The target is a putative quinol monooxygenase from Alteromonadaceae.

Target sequence: GRSDAFTRGGFAIMPHATAPLSLMLYVVEKEVSLKKIILSGYIDVPNDQIKLVKSALPKHIELTQQENGCLTFKVTQRTNEPNIFDVYEEFVDKEAFEKHQKRVSNSDWGIASKNALRHYVITEV

Starting antibody Fv, numbered sequentially along each chain: VH: QVQLQQSDAELVKPGASVKISCKASGYTFTRYLIHWAKQKPEQGLEWIGYIKPADGETKYNEKFKGKATLTADKSSSTAYMQLNSLTSEDSAVYFCKRISYGHWGQGTTLTVSS VL: DIQMTQSPASLSVSVGETVTITCRASENIWDSLAWYQQKQGKSPQLLVYAADNLADGVPSRFSGSGSGTQYSLKINSLQSEDFGSYYCQHLYFIPWTFGGGTRLEIK

A model of the two together, with the target as the first chain:
């Protein structure tokens, strides 16, 4: 996968054979710190779109869980509020999350849910 | 019928603290996040942070960490923002709003004057 | 943090004209953008959410458009009640920053 030689907050020793020590330290300090992405909350789907969104949901979950970097993906329709879908997503990093966003935007579920009100927050952890 | 009713304008001295309230009505208080924003006269808006009334979870714009403290009281359907160690830079209109479109509180004007 | 650059800062226009206000995000915000109208002395009111969805009760002369990093609010056939300030806000990763605002005045 994406487990590189890079470290998180320390020295990663990947020296070029002729690199000076100061360049080696510079390279280590420029290593990308991968932060997990959490999306949590719910969406509020217009009443006339609930059936379409619900029918597209199983494939949406299947495709998302197959994506590299998807750690957790849960979308659950509330029993007593059928227009509300609770959403909890975890991705290994921002790159993985944004590849997911790109795929979803053109997917059946993304099209069906484009007018849903978003009541979620996206954070880096 | 959604309404966010904020507390009255405040005139305070530098160094003091103030607590602005935002009373919600017309919806289930614990269903939506409450966000807060700051607006200086004739200027733009800044997002301060949010609170989730259901469990008290907060997130802050880094700029306002230590300055603002957000709380919520489920029994009175009221969110609060406390501003500490006030300076003239804190003079502004402060708004609460819920996350979905539709409603902002009416604003609370804070004037910090020596 | 994602920065929102809004232009123009102000406009002086006549009733009946068409106005376009733009916001540029410092990175892709995936259509997570709202537009607000604020009358002097009042709180902001939502006009557009998710880049191009008109909020309930907003006149059809308002429209939002754009994607990626570039977004616009258009007001066709400006009415006297449309004067005031306009703001964009992204709702992607926190902090949810606002554009600098556009003051729309009657000429």
């Amino acid at each position: 996968g994406r487990s590189d030689a890079f470290t998180r907050g320390g020295f990663a020793i990947m020296p070029h054979a002729t690199a000076p020590l100061s360049l080696m330290l510079y390279v280590v300090e420029k290593e990308v710190s991968l932060k997990k992405i959490i999306l949590s909350g719910y969406i509020d789907v217009p009443n006339d779109q609930i059936k379409l969104v619900k029918s597209a949901l199983p494939k949406h979950i299947e495709l998302t869980q197959q994506e590299n970097g998807c750690l957790t993906f849960k979308v659950t329709q509330r029993t007593n509020e059928p227009n509300i879908f609770d959403v909890y997503e975890e991705f290994v990093d921002k790159e993985a999350f944004e590849k997911h966003q790109k795929r979803v935007s053109n997917s059946d579920w993304g099209i069906a849910s484009k007018n849903a009100l978003r009541h979620y927050v996206i954070t880096e952890v | 019928q959604v309404q966010l009713q904020q507390s009255d304008a405040e005139l305070v001295k530098p160094g003091a603290s103030v607590k602005i309230s935002c009373k919600a009505s017309g919806y289930t208080f614990t269903r939506y996040l409450i966000h807060w924003a700051k607006q200086k006269p004739e200027q733009g808006l800044e997002w301060i942070g949010y609170i989730k009334p259901a469990d008290g979870e907060t997130k802050y714009n880094e700029k306002f960490k230590g300055k603002a403290t957000l709380t919520a009281d489920k029994s009175s359907s009221t969110a609060y923002m406390q501003l500490n160690s006030l300076t003239s830079e804190d003079s502004a209109v402060y708004f609460c709003k819920r996350i979905s479109y539709g409603h902002w509180g009416q604003g609370t004007t804070l004037t910090v004057s020596s | 943090d994602i920065q929102m650059t809004q232009s123009p800062a102000s406009l002086s226009v006549s009733v009946g004209e068409t106005v376009t206000i733009t916001c540029r995000a410092s990175e892709n915000i995936w259509d997570s953008l709202a537009w607000y109208q604020q009358k002097q002395g009042k709180s902001p009111q939502l006009l557009v959410y998710a880049a191009d969805n008109l909020a309930d009760g907003v006149p059809s002369r308002f429209s939002g458009s754009g994607s990626g990093t570039q977004y616009s609010l258009k007001i066709n056939s400006l009415q006297s009640e449309d004067f005031g300030s306009y703001y964009c806000q992204h709702l992607y990763f926190i902090p949810w920053t606002f554009g600098g605002g556009t003051r729309l005045e009657i000429k």

All structures are computer models, and effects on binding are predicted from their interfaces rather than measured.

## Mutant 1

Heavy Ser100Thr with light Trp30Ile, Tyr49Phe and Tyr92Pro gives a large predicted loss. In the parent, light Trp30 lies against target Gln101 and Lys102, while light Tyr92 contacts target Phe97 and Ile122 and hydrogen-bonds to Glu98. Removing these rings may strip support from the target's helix, and proline may distort CDR-L3. The mutant cannot be placed reliably, so the cause remains uncertain. The parent stays.

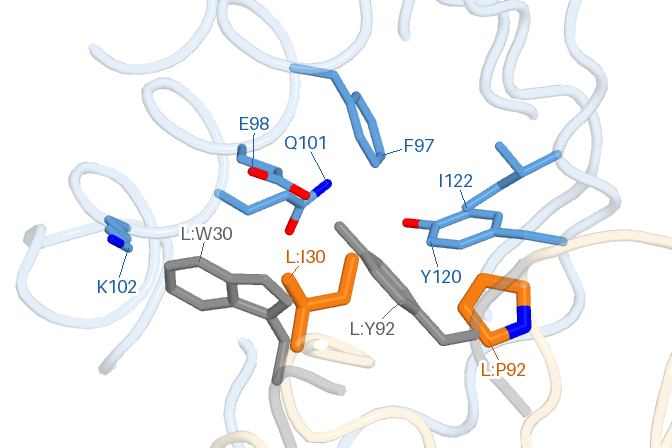
Light Tyr92Pro and Trp30Ile near target Phe97, Glu98, Gln101 and Lys102, with old side chains gray, new ones orange and target residues blue. Only one of the repeated predictions is pictured each time, with dashes for its possible hydrogen bonds; the description keeps to bonds found in a majority of the models.

## Mutant 2

With heavy Ile99Asp and Gly102Glu, both in CDR-H3, predicted affinity increases sharply. Asp99 keeps isoleucine's contact with target His119 and adds a hydrogen bond to Tyr42, whose hydroxyl suits a carboxylate partner. Elsewhere, heavy Tyr32 gains a hydrogen bond to target Glu81. Heavy position 102 makes no lasting contact before or after, so aspartate seems the likelier contributor, although neither swap is tested alone. Both are carried forward.

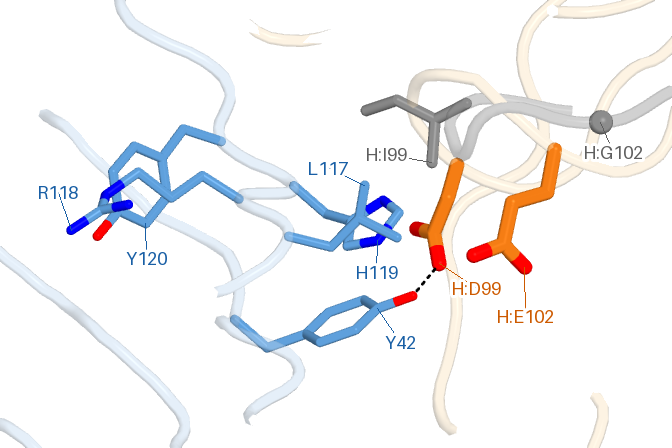
Heavy Ile99Asp and Gly102Glu with target Tyr42 and His119.

## Mutant 3

Combining heavy Tyr50Phe and Ser100Phe with light Ile94Ser brings a large predicted loss. Heavy Phe50 still touches target Val121, and heavy Phe100 settles against target His119, Tyr120 and Val121 as the antibody shifts. Light Ser94, however, gives up packing with target Val121 and Thr123 and a backbone hydrogen bond to Ile122. The new contacts may not compensate for loosening CDR-L3 from this strand. The parent is retained.

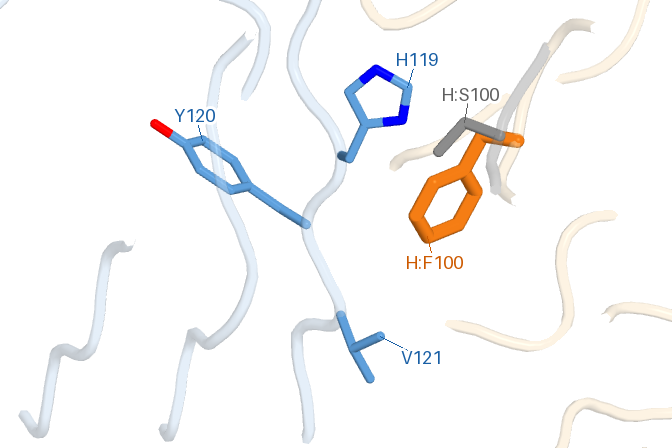
Heavy Ser100Phe near target His119, Tyr120 and Val121, with the parent overlaid on the new pose.

## Mutant 4

Heavy Asp99His with light Tyr49Trp and Phe93Met greatly decreases predicted affinity. In a shifted pose, heavy His99 hydrogen-bonds to the backbone of target Tyr120 instead of to Tyr42, and light Trp49 spreads across target Asn115 to Leu117. Light Met93 keeps target Ile37, Lys94, Phe97 and Ile122 but loses Thr123 and Glu124, suggesting that a flexible chain covers this patch less well than a ring. No swap is kept.

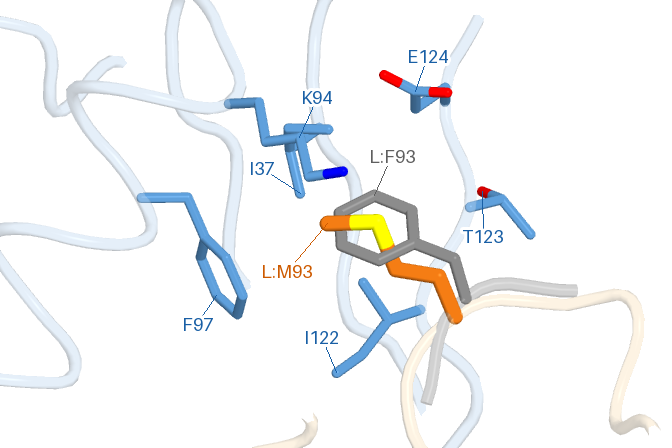
Light Phe93Met with target Ile37, Lys94, Phe97 and Ile122 to Glu124.

## Mutant 5

Heavy Phe29Ser and Tyr101Leu leave predicted affinity essentially unchanged. Heavy position 29 has no stable target contact in either form. At heavy 101, leucine trades tyrosine's contact with target Leu117 for one with His119, which suggests the aromatic ring is dispensable. The parent stays.

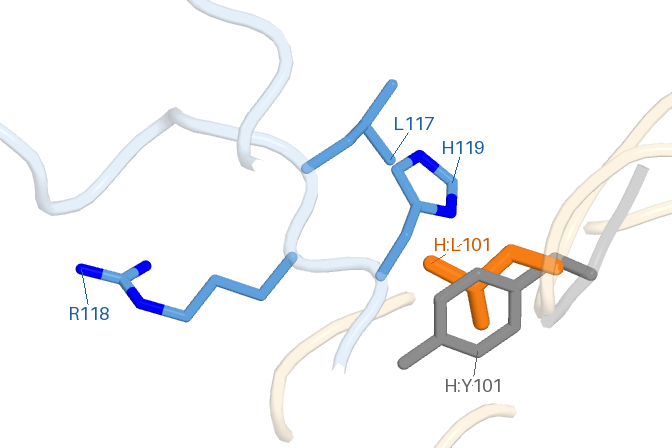
Heavy Tyr101Leu beside target Leu117, Arg118 and His119.

## Mutant 6

Heavy Tyr101Leu, now with light Ser32Lys and Ile94Leu, yields a predicted gain. Where serine made no steady contact, the longer light Lys32 donates a hydrogen bond to target Gln101 and rests against Ile122. Heavy Leu101 touches both target Leu117 and His119, while light Leu94 preserves isoleucine's contacts. Hydrogen bonds also appear from heavy Ser100 to target His119 and from light Tyr92 to target Gln101. Lysine's reach is a plausible explanation, though not an isolated one. All three swaps enter the parent.

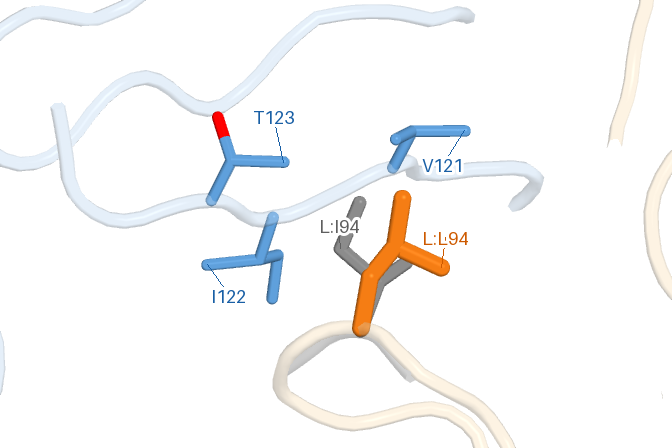
Light Ile94Leu alongside target Val121, Ile122 and Thr123.

## Mutant 7

With heavy Lys59Arg, Asp99Trp and Ser100Thr plus light Tyr49Phe, predicted affinity decreases. Heavy Arg59 reaches target Thr123, and light Phe49 retains target Leu117. Bulky heavy Trp99, however, loses target Tyr42 and only grazes His119, which heavy Thr100 touches without serine's hydrogen bond. A poorer fit of CDR-H3 may account for the result. The swaps are dropped.

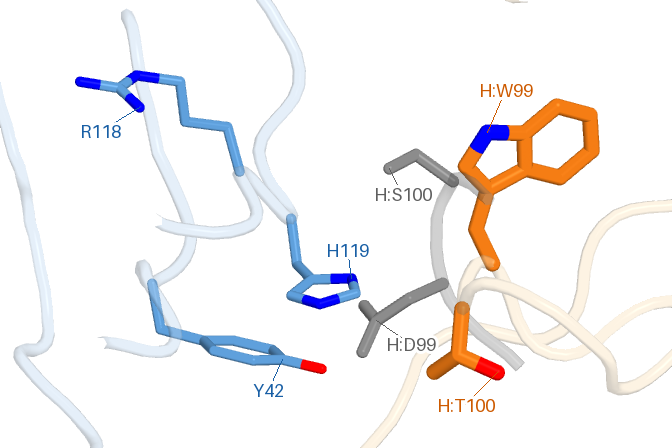
Heavy Asp99Trp and Ser100Thr with target Tyr42, Arg118 and His119.

## Mutant 8

Heavy Arg98Met and Asp99Gln produce a large predicted loss. Arg98 only brushed target Tyr42, and methionine finds no steady partner. Heavy Gln99, longer than aspartate and uncharged, keeps target His119 but loses Tyr42. Hydrogen bonds from heavy Ser100 to target His119 and light Lys32 to target Gln101 also disappear, suggesting a disturbance beyond the swapped sites. The parent is unchanged.

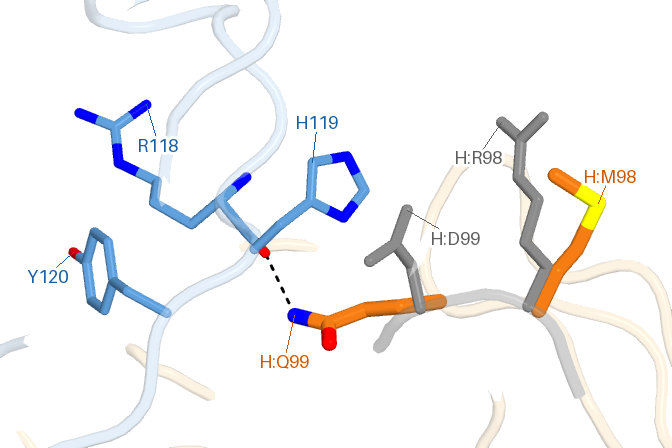
Heavy Asp99Gln and Arg98Met with target Arg118 to Tyr120, the parent superimposed on the new pose.

## Mutant 9

For heavy Tyr50Met and Asp99Ser with light Tyr49Trp and Phe93Met, the predicted loss is large. Heavy Met50 retains target Val121, and light Trp49 again broadens its contact around target Leu117. Heavy Ser99 loses target Tyr42, perhaps being too short, and light Met93 again misses target Thr123 and Glu124. The pattern echoes mutant 4 without separating the causes. None is carried forward.

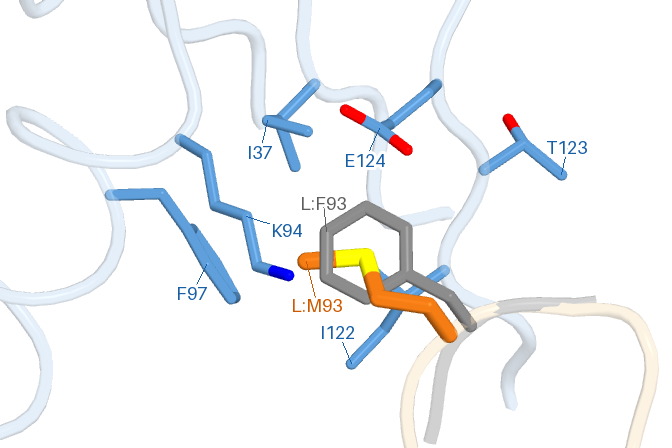
Light Phe93Met among target Ile37, Phe97, Ile122, Thr123 and Glu124.

## Mutant 10

After heavy Arg98Leu and light Tyr49Phe, predicted affinity holds about level. Heavy Leu98 loses a marginal contact with target Tyr42, and light Phe49 keeps the ring against target Leu117. Heavy Asp99 exchanges its hydrogen bond to target Tyr42 for a backbone-mediated one to His119, and heavy Ser100 loses its own bond to that histidine. Neither lost bond therefore appears essential. The parent is kept.

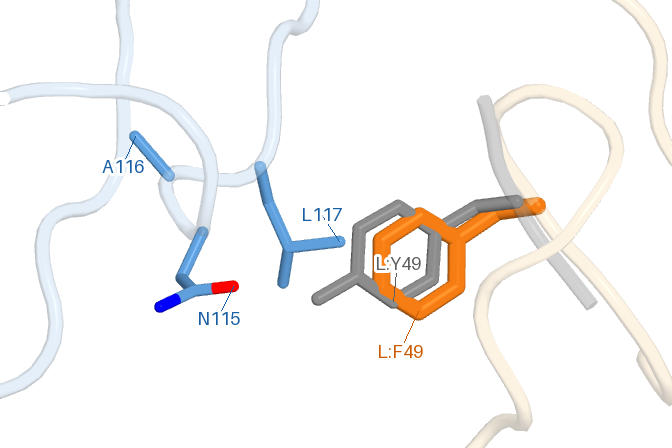
Light Tyr49Phe beside target Asn115, Ala116 and Leu117.

## Mutant 11

Light Tyr92Leu and Leu94Lys decrease predicted affinity steeply. No reliable pose emerges, so any explanation rests on the parent's contacts. Leucine at light 92 cannot reproduce tyrosine's hydrogen bonds to target Glu98 and Gln101, and lysine at light 94 would bring charge to the packing against target Val121 and Thr123. Both swaps are discarded.

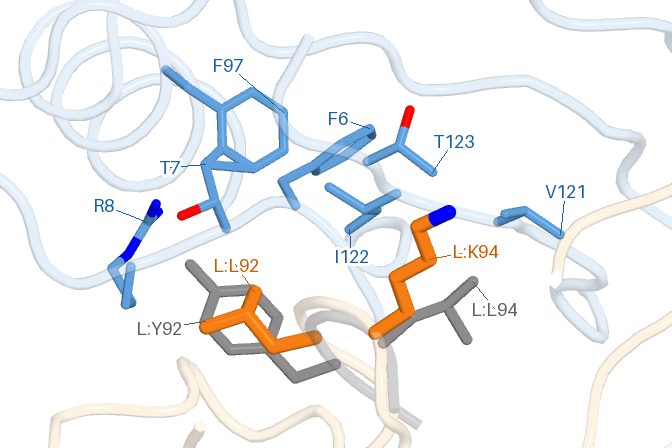
Light Tyr92Leu and Leu94Lys with target Phe97 and Val121 to Thr123.

## Mutant 12

Pairing heavy Tyr32Trp with heavy Ser100Leu leads to a large predicted loss. Trp32 still meets target Tyr42 but lacks tyrosine's hydrogen bond to Glu81. Heavy Leu100 only skims target His119 and Tyr120, and heavy Asp99 loses its bond to target Tyr42. The larger side chains may fit this polar region poorly. The parent stays.

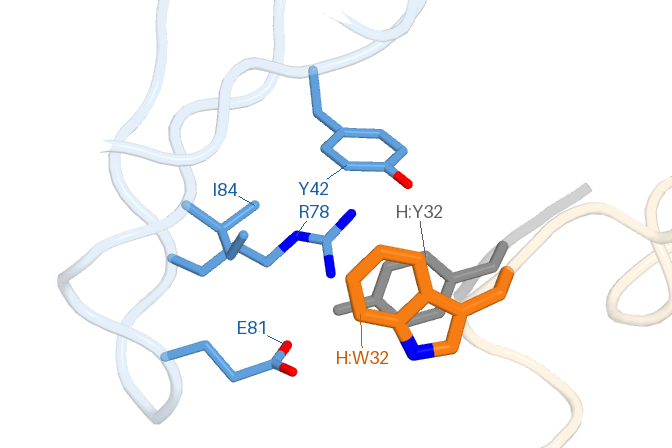
Heavy Tyr32Trp with target Tyr42, Arg78, Glu81 and Ile84.

## Mutant 13

With heavy Phe29Ser and Thr30Lys and light Ala51Val and Ala55Lys, predicted affinity increases. Heavy Ser29 just brushes target Arg78 and Glu81, and the others make no lasting contact. Elsewhere, heavy Arg31 gains a salt bridge to target Asp86 and heavy Leu33 meets target Val121, while heavy Tyr32 releases target Tyr42 and Glu81. The swapped residues' own contacts do not explain the result, which may be indirect. All four are carried forward.

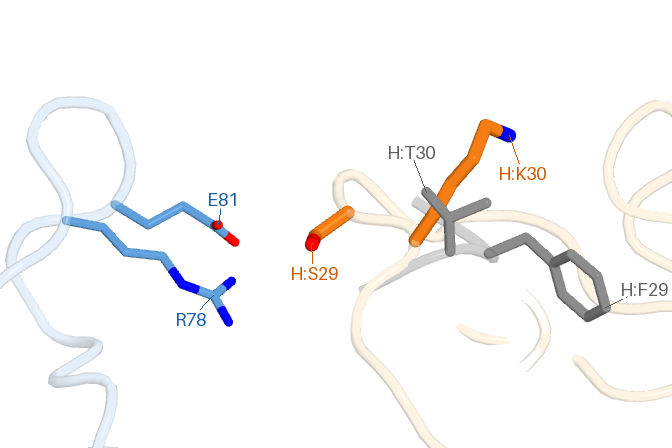
Heavy Phe29Ser and Thr30Lys near target Arg78 and Glu81, with the parent overlaid on the new pose.

## Mutant 14

Heavy Tyr50Ile with light Tyr49Leu and Asp52Glu results in a predicted loss. Heavy Ile50 still contacts target Val121. Light Leu49 forfeits tyrosine's packing with target Asn115 and Leu117 and its hydrogen bond to the Asn115 backbone. Light Glu52 loses the salt bridge to target Lys114 despite keeping the charge, hinting that length matters. The bridge between heavy Arg31 and target Asp86 also goes. The parent is retained.

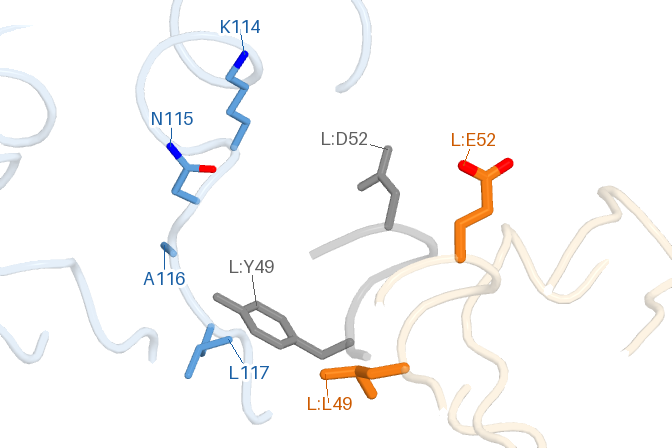
Light Tyr49Leu and Asp52Glu with target Lys114 to Leu117.

## What the predictions favor

Mutant 13 is the best design, with a large predicted gain over the start and a confidently modelled interface. It carries heavy Phe29Ser, Thr30Lys, Ile99Asp, Tyr101Leu and Gly102Glu, and light Ser32Lys, Ala51Val, Ala55Lys and Ile94Leu.

Final sequence: VH: QVQLQQSDAELVKPGASVKISCKASGYTSKRYLIHWAKQKPEQGLEWIGYIKPADGETKYNEKFKGKATLTADKSSSTAYMQLNSLTSEDSAVYFCKRDSLEHWGQGTTLTVSS VL: DIQMTQSPASLSVSVGETVTITCRASENIWDKLAWYQQKQGKSPQLLVYAVDNLKDGVPSRFSGSGSGTQYSLKINSLQSEDFGSYYCQHLYFLPWTFGGGTRLEIK

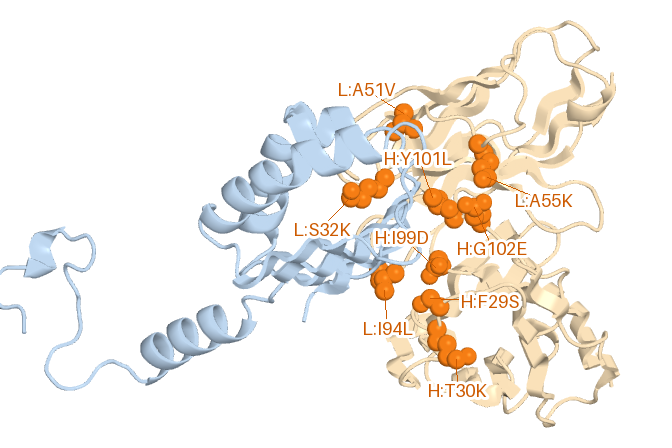
The final complex, with the target pale blue, the binder pale orange and side chains that differ from the start as orange spheres.

The predictions favor covering the target's Leu117 to Glu124 strand and the neighboring helix with aromatic rings at light 30, 92 and 93, a branched hydrophobic residue at light 94, and a long hydrogen-bond donor at light 32. Heavy Tyr50 and light Trp96 add packing around target Val121. Near target Tyr42 and His119, small polar residues are preferred, aspartate at heavy 99 and serine at heavy 100, while leucine suffices at heavy 101. At the edges, the favored design keeps a ring at light 49 and pairs light Asp52 with target Lys114 and heavy Arg31 with target Asp86.

Because swaps are only tested in combination, these preferences are inferences. Within that limit, the predictions argue against replacing heavy Asp99, enlarging heavy Ser100, removing the rings at light 92 and 93, or making light 94 polar.